Scientist: The target is a putative dioxygenase of the extradiol dioxygenase family, from Opitutaceae, possibly just one domain of it. The binder is a nanobody.

Target sequence: MKHLLEDIAFIVYPVSDVARARAFYSGVLELAETANRDNAWVEYDIGHGTLAITHTFEHLQPGARGAVVAVEMADLDAVASILERKGIPWATGPFDSPACRGGSIRDPDGNELILHQRKNK

Starting nanobody: QVQLQESGGGLVQAGDSLRLSCTTSGSISSIILTGWFRQAPGEEREFGASIDRDGSAAYADSVKGRFTISRDNAKNTVYLQMNSLKAEDTAVYYCAAFVFSRDRSSAIDFYWGQGTQVTVSS

Co-folded model of the target and the binder:
């Protein structure tokens, strides 16, 4: 399959209340909302991918342990300032290593979002 | 393309049961989720129930325990069994199909039926 895969099409984060989740993703984080299907399915642009939130798939449990999306930041200091002003605590971190900086936050359902910045040269 | 046709709406009394049907046609193999939404007069359309390809169902809190969604694959039909109906359940009920989008600008496309009226009188 090596040459048959192209990219990640989207990631789905289950939420229990789409309006509450939109207040976080659209309102607090100010992410670009690229689709809203009657508040049953909402899509956000996260750069080279899409983060979708929904409550319509029973097998997807809000806040469950499992896979986590890590979003690459150009300026983590600017993001950290926004988080402080908005009163959003770090769930993990912040950390600073030779290769990268970052931490994580949680949405209202406990879904984790890793905020990551590479130290490239 | 996916086409959806609802049926089974009507006038019933509080406490009655009613079964809605949604028949799908066209590119039905591309459907990943089928659901029922409803819109009461003067209100926004709201989610009611959904069923995925594996048969797992999700319900809004307002209908959980009273409504049951099910599927008959041989007939390409999804049913909404509505029990213990209340005046508050009066609405136009829409069937919707969620399909993976062919356009990279969106993950999901939605297809809607025309709606069927359910009126619950006391």
């Amino acid at each position: 399959m090596k040459h048959l895969l192209e990219d990640i099409a989207f990631i789905v984060y289950p939420v229990s209340d789409v309006a509450r989740a939109r207040a976080f993703y659209s309102g607090v984080l100010e992410l670009a909302e690229t689709a809203n299907r009657d508040n049953a399915w909402v899509e956000y642009d996260i750069g080279h991918g899409t983060l979708a939130i929904t409550h319509t798939f029973e097998h997807l449990q809000p806040g469950a342990r499992g896979a986590v999306v890590a979003v690459e930041m150009a300026d983590l200091d600017a993001v950290a300032s926004i988080l402080e002003r908005k009163g959003i605590p770090w769930a993990t971190g912040p950390f600073d290593s030779p290769a990268c900086r970052g931490g994580s936050i949680r949405d209202p359902d406990g879904n984790e979002l890793i905020l990551h910045q590479r130290k490239n040269k | 393309q996916v086409q959806l046709q609802e049926s089974g709406g009507g006038l019933v009394q509080a406490g009655d049961s009613l079964r809605l049907s949604c028949t799908t046609s066209g590119s039905i193999s591309s459907i990943i989720l089928t659901g029922w939404f409803r819109q009461a007069p003067g209100e926004e359309r709201e989610f009611g129930a959904s069923i995925d390809r594996d048969g797992s169902a999700a319900y809004a809190d307002s209908v959980k325990g009273r409504f049951t969604i099910s599927r008959d694959n041989a007939k390409n039909t999804v049913y909404l069994q509505m029990n213990s109906l209340k005046a508050e359940d009066t609405a136009v009920y829409y069937c919707a199909a969620f399909v993976f989008s062919r356009d990279r600008s969106s993950a999901i496309d939605f297809y809607w039926g025309q709606g069927t009226q359910v009126t619950v009188s006391s």

Where is the site?

Colleague: It spans target strand residues F10, A35, R37, A40, W41, E43 and T50, plus the loop residues D38 and H55 through H59. Numbering is sequential along each chain, with no antibody scheme. Nothing here is measured in a lab: structures and outcomes alike are computed predictions.

Scientist: The binder's A58, in CDR2, rests against target E58, and its F100, in CDR3, against target F10. What's the verdict on A58N with F100Q?

Colleague: Unfavourable, with weaker predicted binding and no reliable placement of the mutant. Glutamine may be a poor partner for the F10 ring, but either mutation could be responsible.

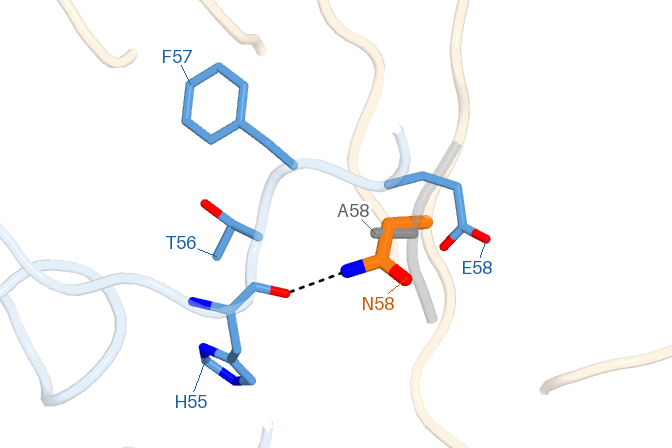
A58N near target H55, T56, F57 and E58, with the old side chain gray, the new one orange and target residues blue. Here and below, any dashes link polar atoms that lie close in one sampled model; the description keeps to bonds found in a majority of the models.

Scientist: L33 in CDR1 touches target T56 and F57, and F98 in CDR3 also touches T56. How would L33V with F98L change the interaction?

Colleague: It would weaken it, the model predicts, and the docking becomes uncertain. Shrinking both side chains together may leave that target loop poorly covered.

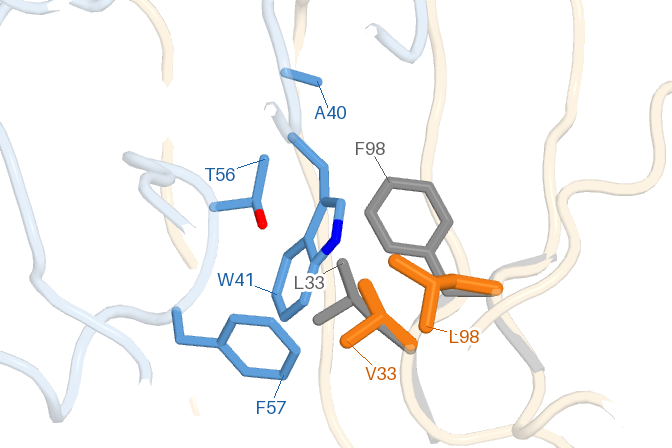
L33V and F98L, laid onto the earlier design's pose, with target A40, W41, T56 and F57.

Scientist: S56 in CDR2 grazes target E58. A107 in CDR3 meets target F10, and its backbone hydrogen-bonds to E43. Hypothetically, would S56G with A107V make binding worse or better?

Colleague: Better, by prediction, so both carry forward. G56 still only grazes E58. V107 keeps alanine's contacts and adds packing against target W41, E43 and T50, although the binder's S106 loses its bond to E43. Valine plausibly fills space that alanine leaves empty.

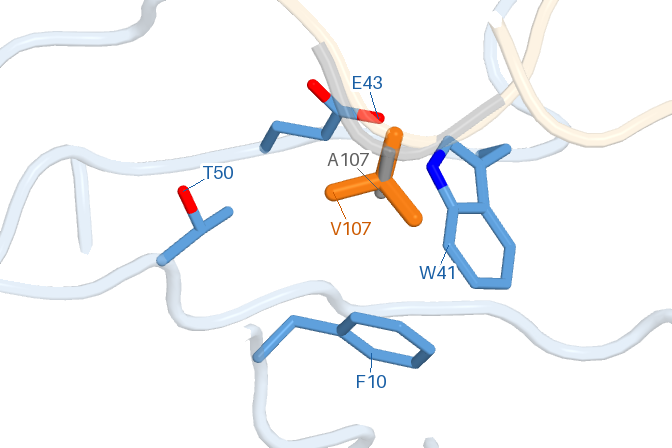
A107V among target F10, W41, E43 and T50.

Scientist: In the best design so far, A58 leans on target T56, and F110 in CDR3 on target R37. Does A58K with F110M render the binder less effective?

Colleague: No, it's predicted to be more effective, and both stay. K58 hydrogen-bonds to the target's H55 backbone and lies along H55, T56 and E58, while M110 still meets R37. The binder's I32 and D52 pick up contacts with that loop, though V107 leaves W41. Lysine's reach and positive charge may suit a loop bearing acidic E58.

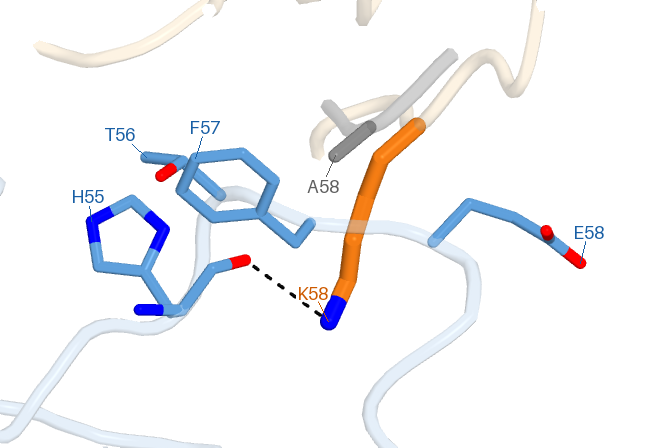
A58K beside target H55, T56, F57 and E58.

Scientist: S50 in CDR2 hydrogen-bonds to the target's T56 backbone, and F98 now contacts target A40, W41, T56 and F57. Is S50T with F98Y an upgrade?

Colleague: No, more of a sidegrade in the predictions, so neither is kept. T50 preserves the backbone bond, and Y98 bonds to T56 and touches F57. But the binder's D52 loses F57 and H59 and sits near the like-charged target E58, so gains and losses may cancel.

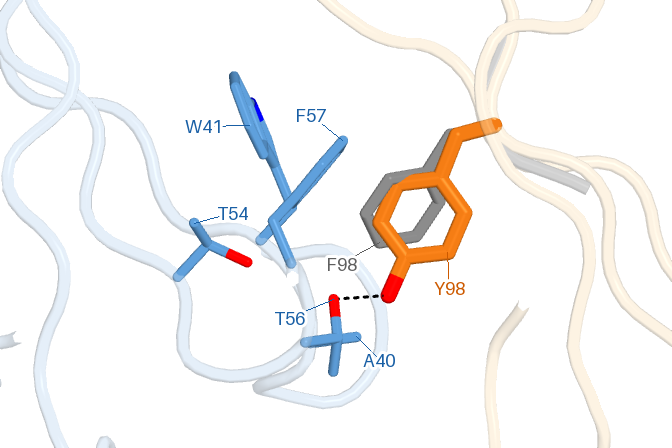
F98Y with target A40, W41, T56 and F57.

Scientist: F100 sits against target F10. I108 in CDR3 lies on target W41, its backbone bonding to R37 and E43. In the computational model, does F100A with I108F tighten or loosen the complex?

Colleague: It loosens the modelled complex greatly, leaving no dependable pose. Alanine gives up an aromatic contact, and a ring at 108 might crowd the backbone bonds.

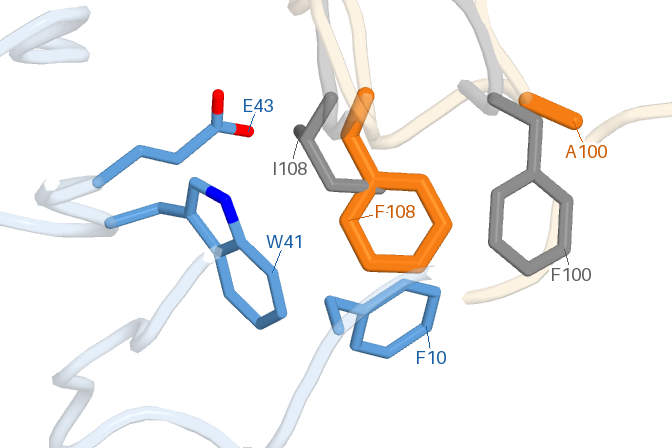
F100A and I108F near target F10, W41 and E43.

Scientist: K58 holds the target's H55 backbone, and I108 covers W41. What's the verdict on K58L with I108S?

Colleague: Very unfavourable, with much weaker predicted binding. L58 touches T56 and E58 but can't make lysine's hydrogen bond, and the binder's S50 loses its own to T56. S108 keeps the backbone bonds and adds hydrogen bonds to R37, W41 and E43. Those apparently don't repay the lost loop anchoring or hydrophobic bulk.

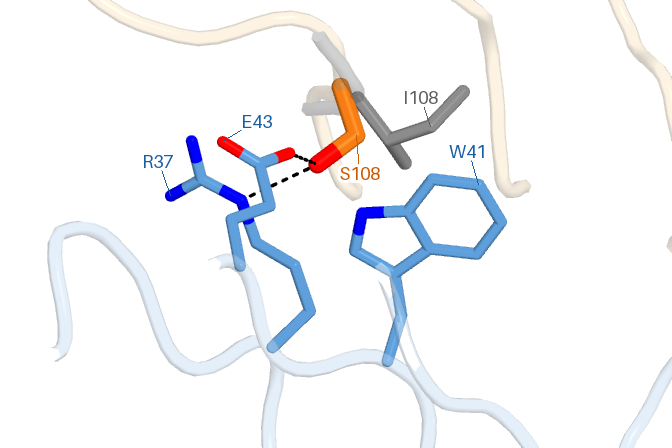
I108S with target R37, W41 and E43.

Scientist: K58 lies along the target's H55 loop, F98 between W41 and F57, and S106 in CDR3 bonds to target R37. How would K58R, F98P and S106D change the interaction?

Colleague: They would weaken it sharply in the model, which finds no convincing arrangement. Proline may distort CDR3, and aspartate could be repelled by target E43. Arginine's own effect is hidden among these changes.

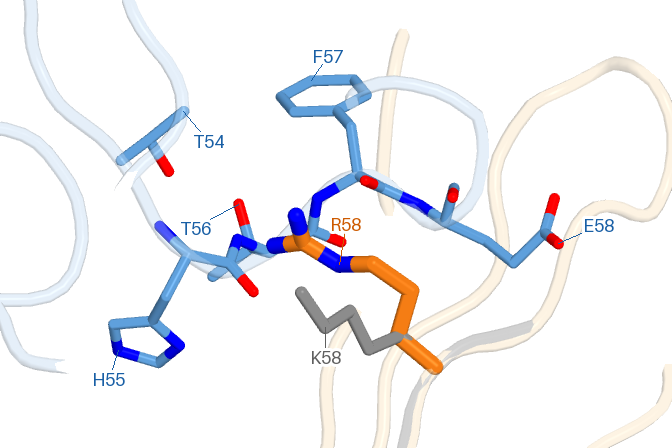
K58R, laid onto the earlier design's pose, beside target H55, T56, F57 and E58.

Scientist: L33 nestles against target T56 and F57, and S106 bonds to R37. Hypothetically, would L33H with S106R make binding worse or better?

Colleague: Far worse, as predicted, with no trustworthy docking. Histidine makes a hydrophobic contact more polar, and arginine could bring bulk and like charge up against R37. Either might hurt.

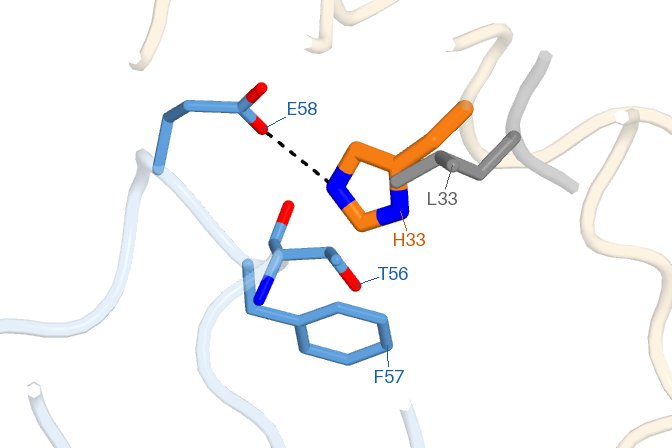
L33H near target T56, F57 and E58.

Scientist: I32 in CDR1 touches target F57, V107 meets F10, E43 and T50, and M110 meets R37. Does combining I32L, V107A and M110F render the binder less effective?

Colleague: Yes, less effective in the model. L32 and F110 keep the same partners, while A107 retains F10 and its backbone bond but no longer packs against E43 or T50. That fits valine being useful filler, without isolating it.

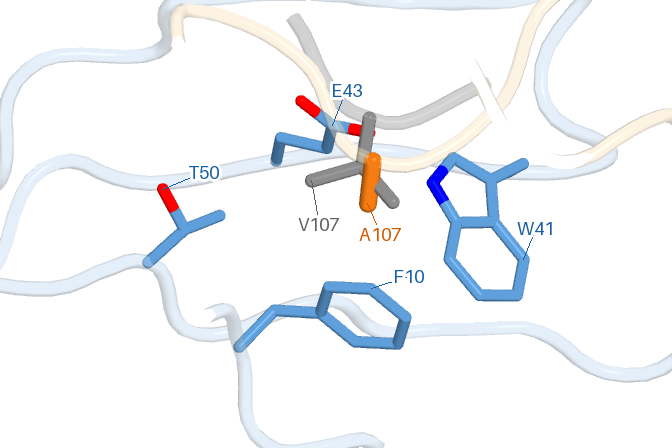
V107A among target F10, W41, E43 and T50.

Scientist: S50 bonds to the target's T56 backbone, while D52 in CDR2 touches F57 and bonds to H59. Is S50R with D52E an upgrade?

Colleague: No, a large predicted downgrade. E52 keeps its contacts and adds a bond to the target's E58 backbone. R50 merely rests on T56, without the hydrogen bond, and the binder's F47 and F98 lose T56 and F57 respectively. Arginine is probably too big here.

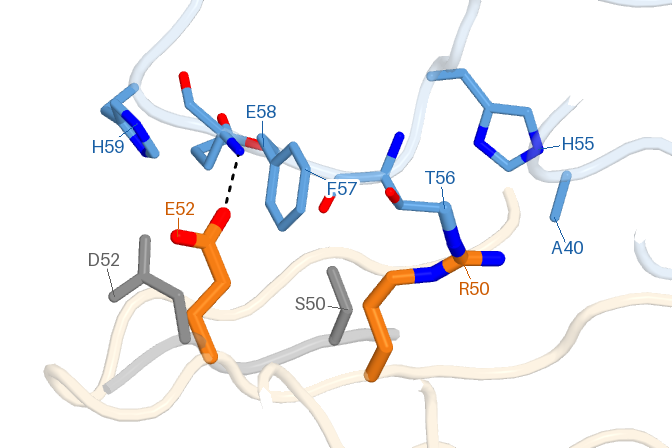
S50R and D52E along target H55, T56, F57, E58 and H59.

Scientist: F98 spans target A40, W41, T56 and F57, and S106 bonds to R37. In the model, does F98I with S106Q tighten or loosen the complex?

Colleague: It loosens the predicted complex. Q106 keeps the R37 bond, but I98 only brushes T56. Isoleucine, branched close to the backbone, may lack the shape to bridge W41 and F57.

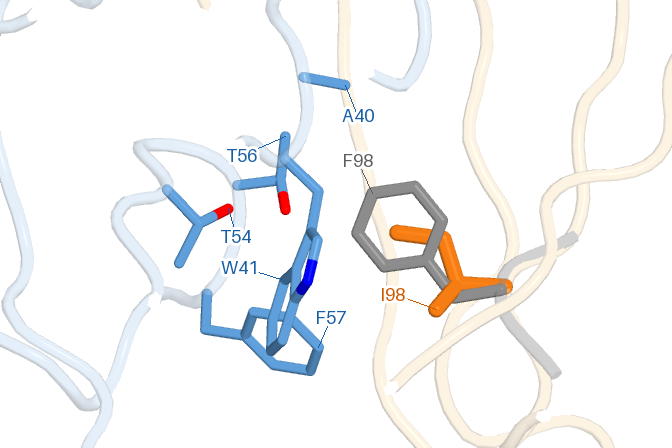
F98I with target A40, W41, T56 and F57.

Scientist: Again K58 grips the target's H55 backbone and F98 bridges its aromatic residues. What's the verdict on K58T with F98Q?

Colleague: Strongly unfavourable: predicted binding is much weaker, and the pose is unresolved. Threonine lacks lysine's reach and charge, and glutamine puts a polar group beside hydrophobic rings, so both are suspects.

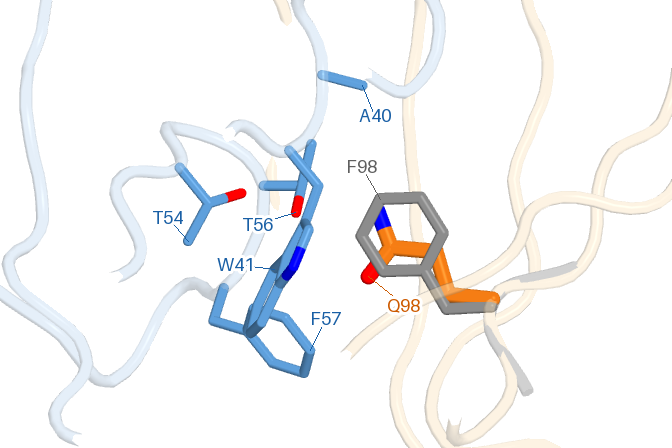
F98Q, laid onto the earlier design's pose, with target A40, W41, T56 and F57.

Scientist: R53 in CDR2 has no lasting target contact, F98 reaches W41 and F57 among others, and S106 bonds to R37. How would R53Y, F98L and S106T change the interaction?

Colleague: They would strengthen it, the model predicts, making this the best design so far. Y53 settles against target F57 and H59, L98 still bridges W41 and F57, and T106 bonds to both R37 and E43. The new aromatic contact plausibly helps, though credit can't be divided. F98L also appears in the weaker mutant with L33V, so that loss may reflect valine or the different background.

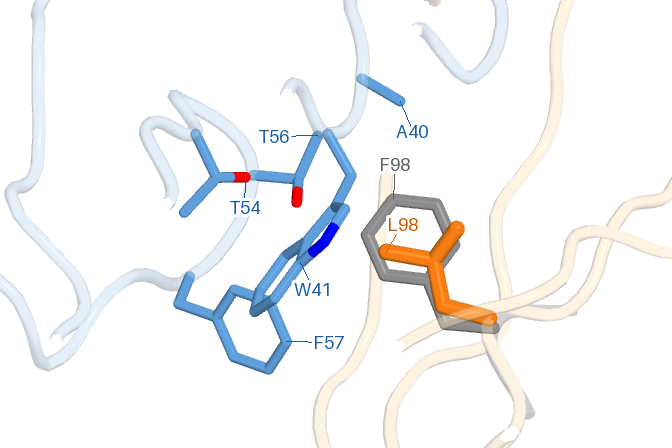
F98L with target A40, W41, T56 and F57.

Scientist: S50 bonds to the target's T56 backbone, L98 touches W41 and F57, and I108 covers W41. Hypothetically, would S50R, L98I and I108T make binding worse or better?

Colleague: Far worse by prediction, with no credible pose. Arginine at 50 and isoleucine at 98 each recur from weaker mutants, and threonine offers W41 less hydrophobic surface. Any could contribute.

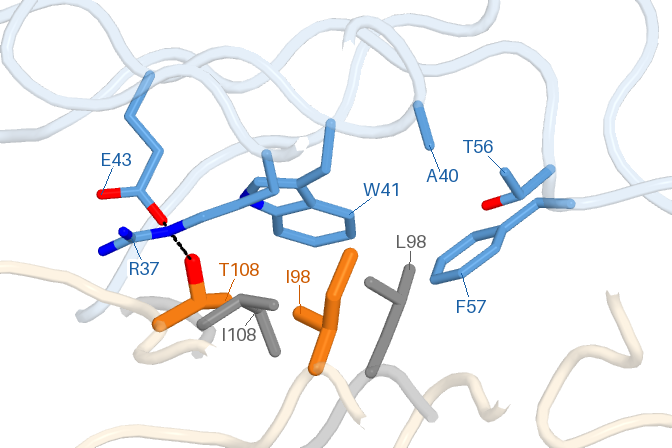
L98I and I108T near target R37, W41, E43 and F57.

Scientist: Which design comes out best overall?

Colleague: The one carrying R53Y, S56G, A58K, F98L, S106T, A107V and F110M. Its predicted binding is far better than the start's, with moderate confidence in the interface.

Final sequence: QVQLQESGGGLVQAGDSLRLSCTTSGSISSIILTGWFRQAPGEEREFGASIDYDGGAKYADSVKGRFTISRDNAKNTVYLQMNSLKAEDTAVYYCAALVFSRDRSTVIDMYWGQGTQVTVSS

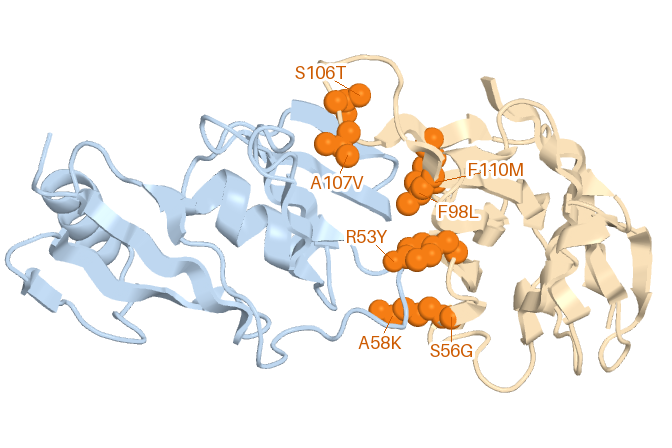
The final complex, target pale blue and binder pale orange, with side chains that differ from the start as orange spheres.

Scientist: So what does this target want from a binder?

Colleague: Mutations always come in groups here, so individual preferences are inferred. Along the target's H55 to H59 loop, the predictions favor hydrophobic binder residues I32, L33 and F47, a small hydroxyl at 50, D52 bonding to H59, aromatic Y53 and long, positive K58. Leucine or an aromatic ring suits binder position 98, between target W41 and F57.

On the target's strands, they favor binder F100 against F10, serine or threonine at 106 near R37, and valine filling the space at 107. I108 covers W41, and the backbone at 107 and 108 bonds to E43, with 108 also holding R37. Binder D109 forms a salt bridge with R37, and M110 rests against it.

They disfavor mutants with arginine at 50, charge at 106, isoleucine, proline or glutamine at 98, or replacements for L33, K58, F100 or I108. Extra hydrogen bonds alone don't ensure better predicted binding.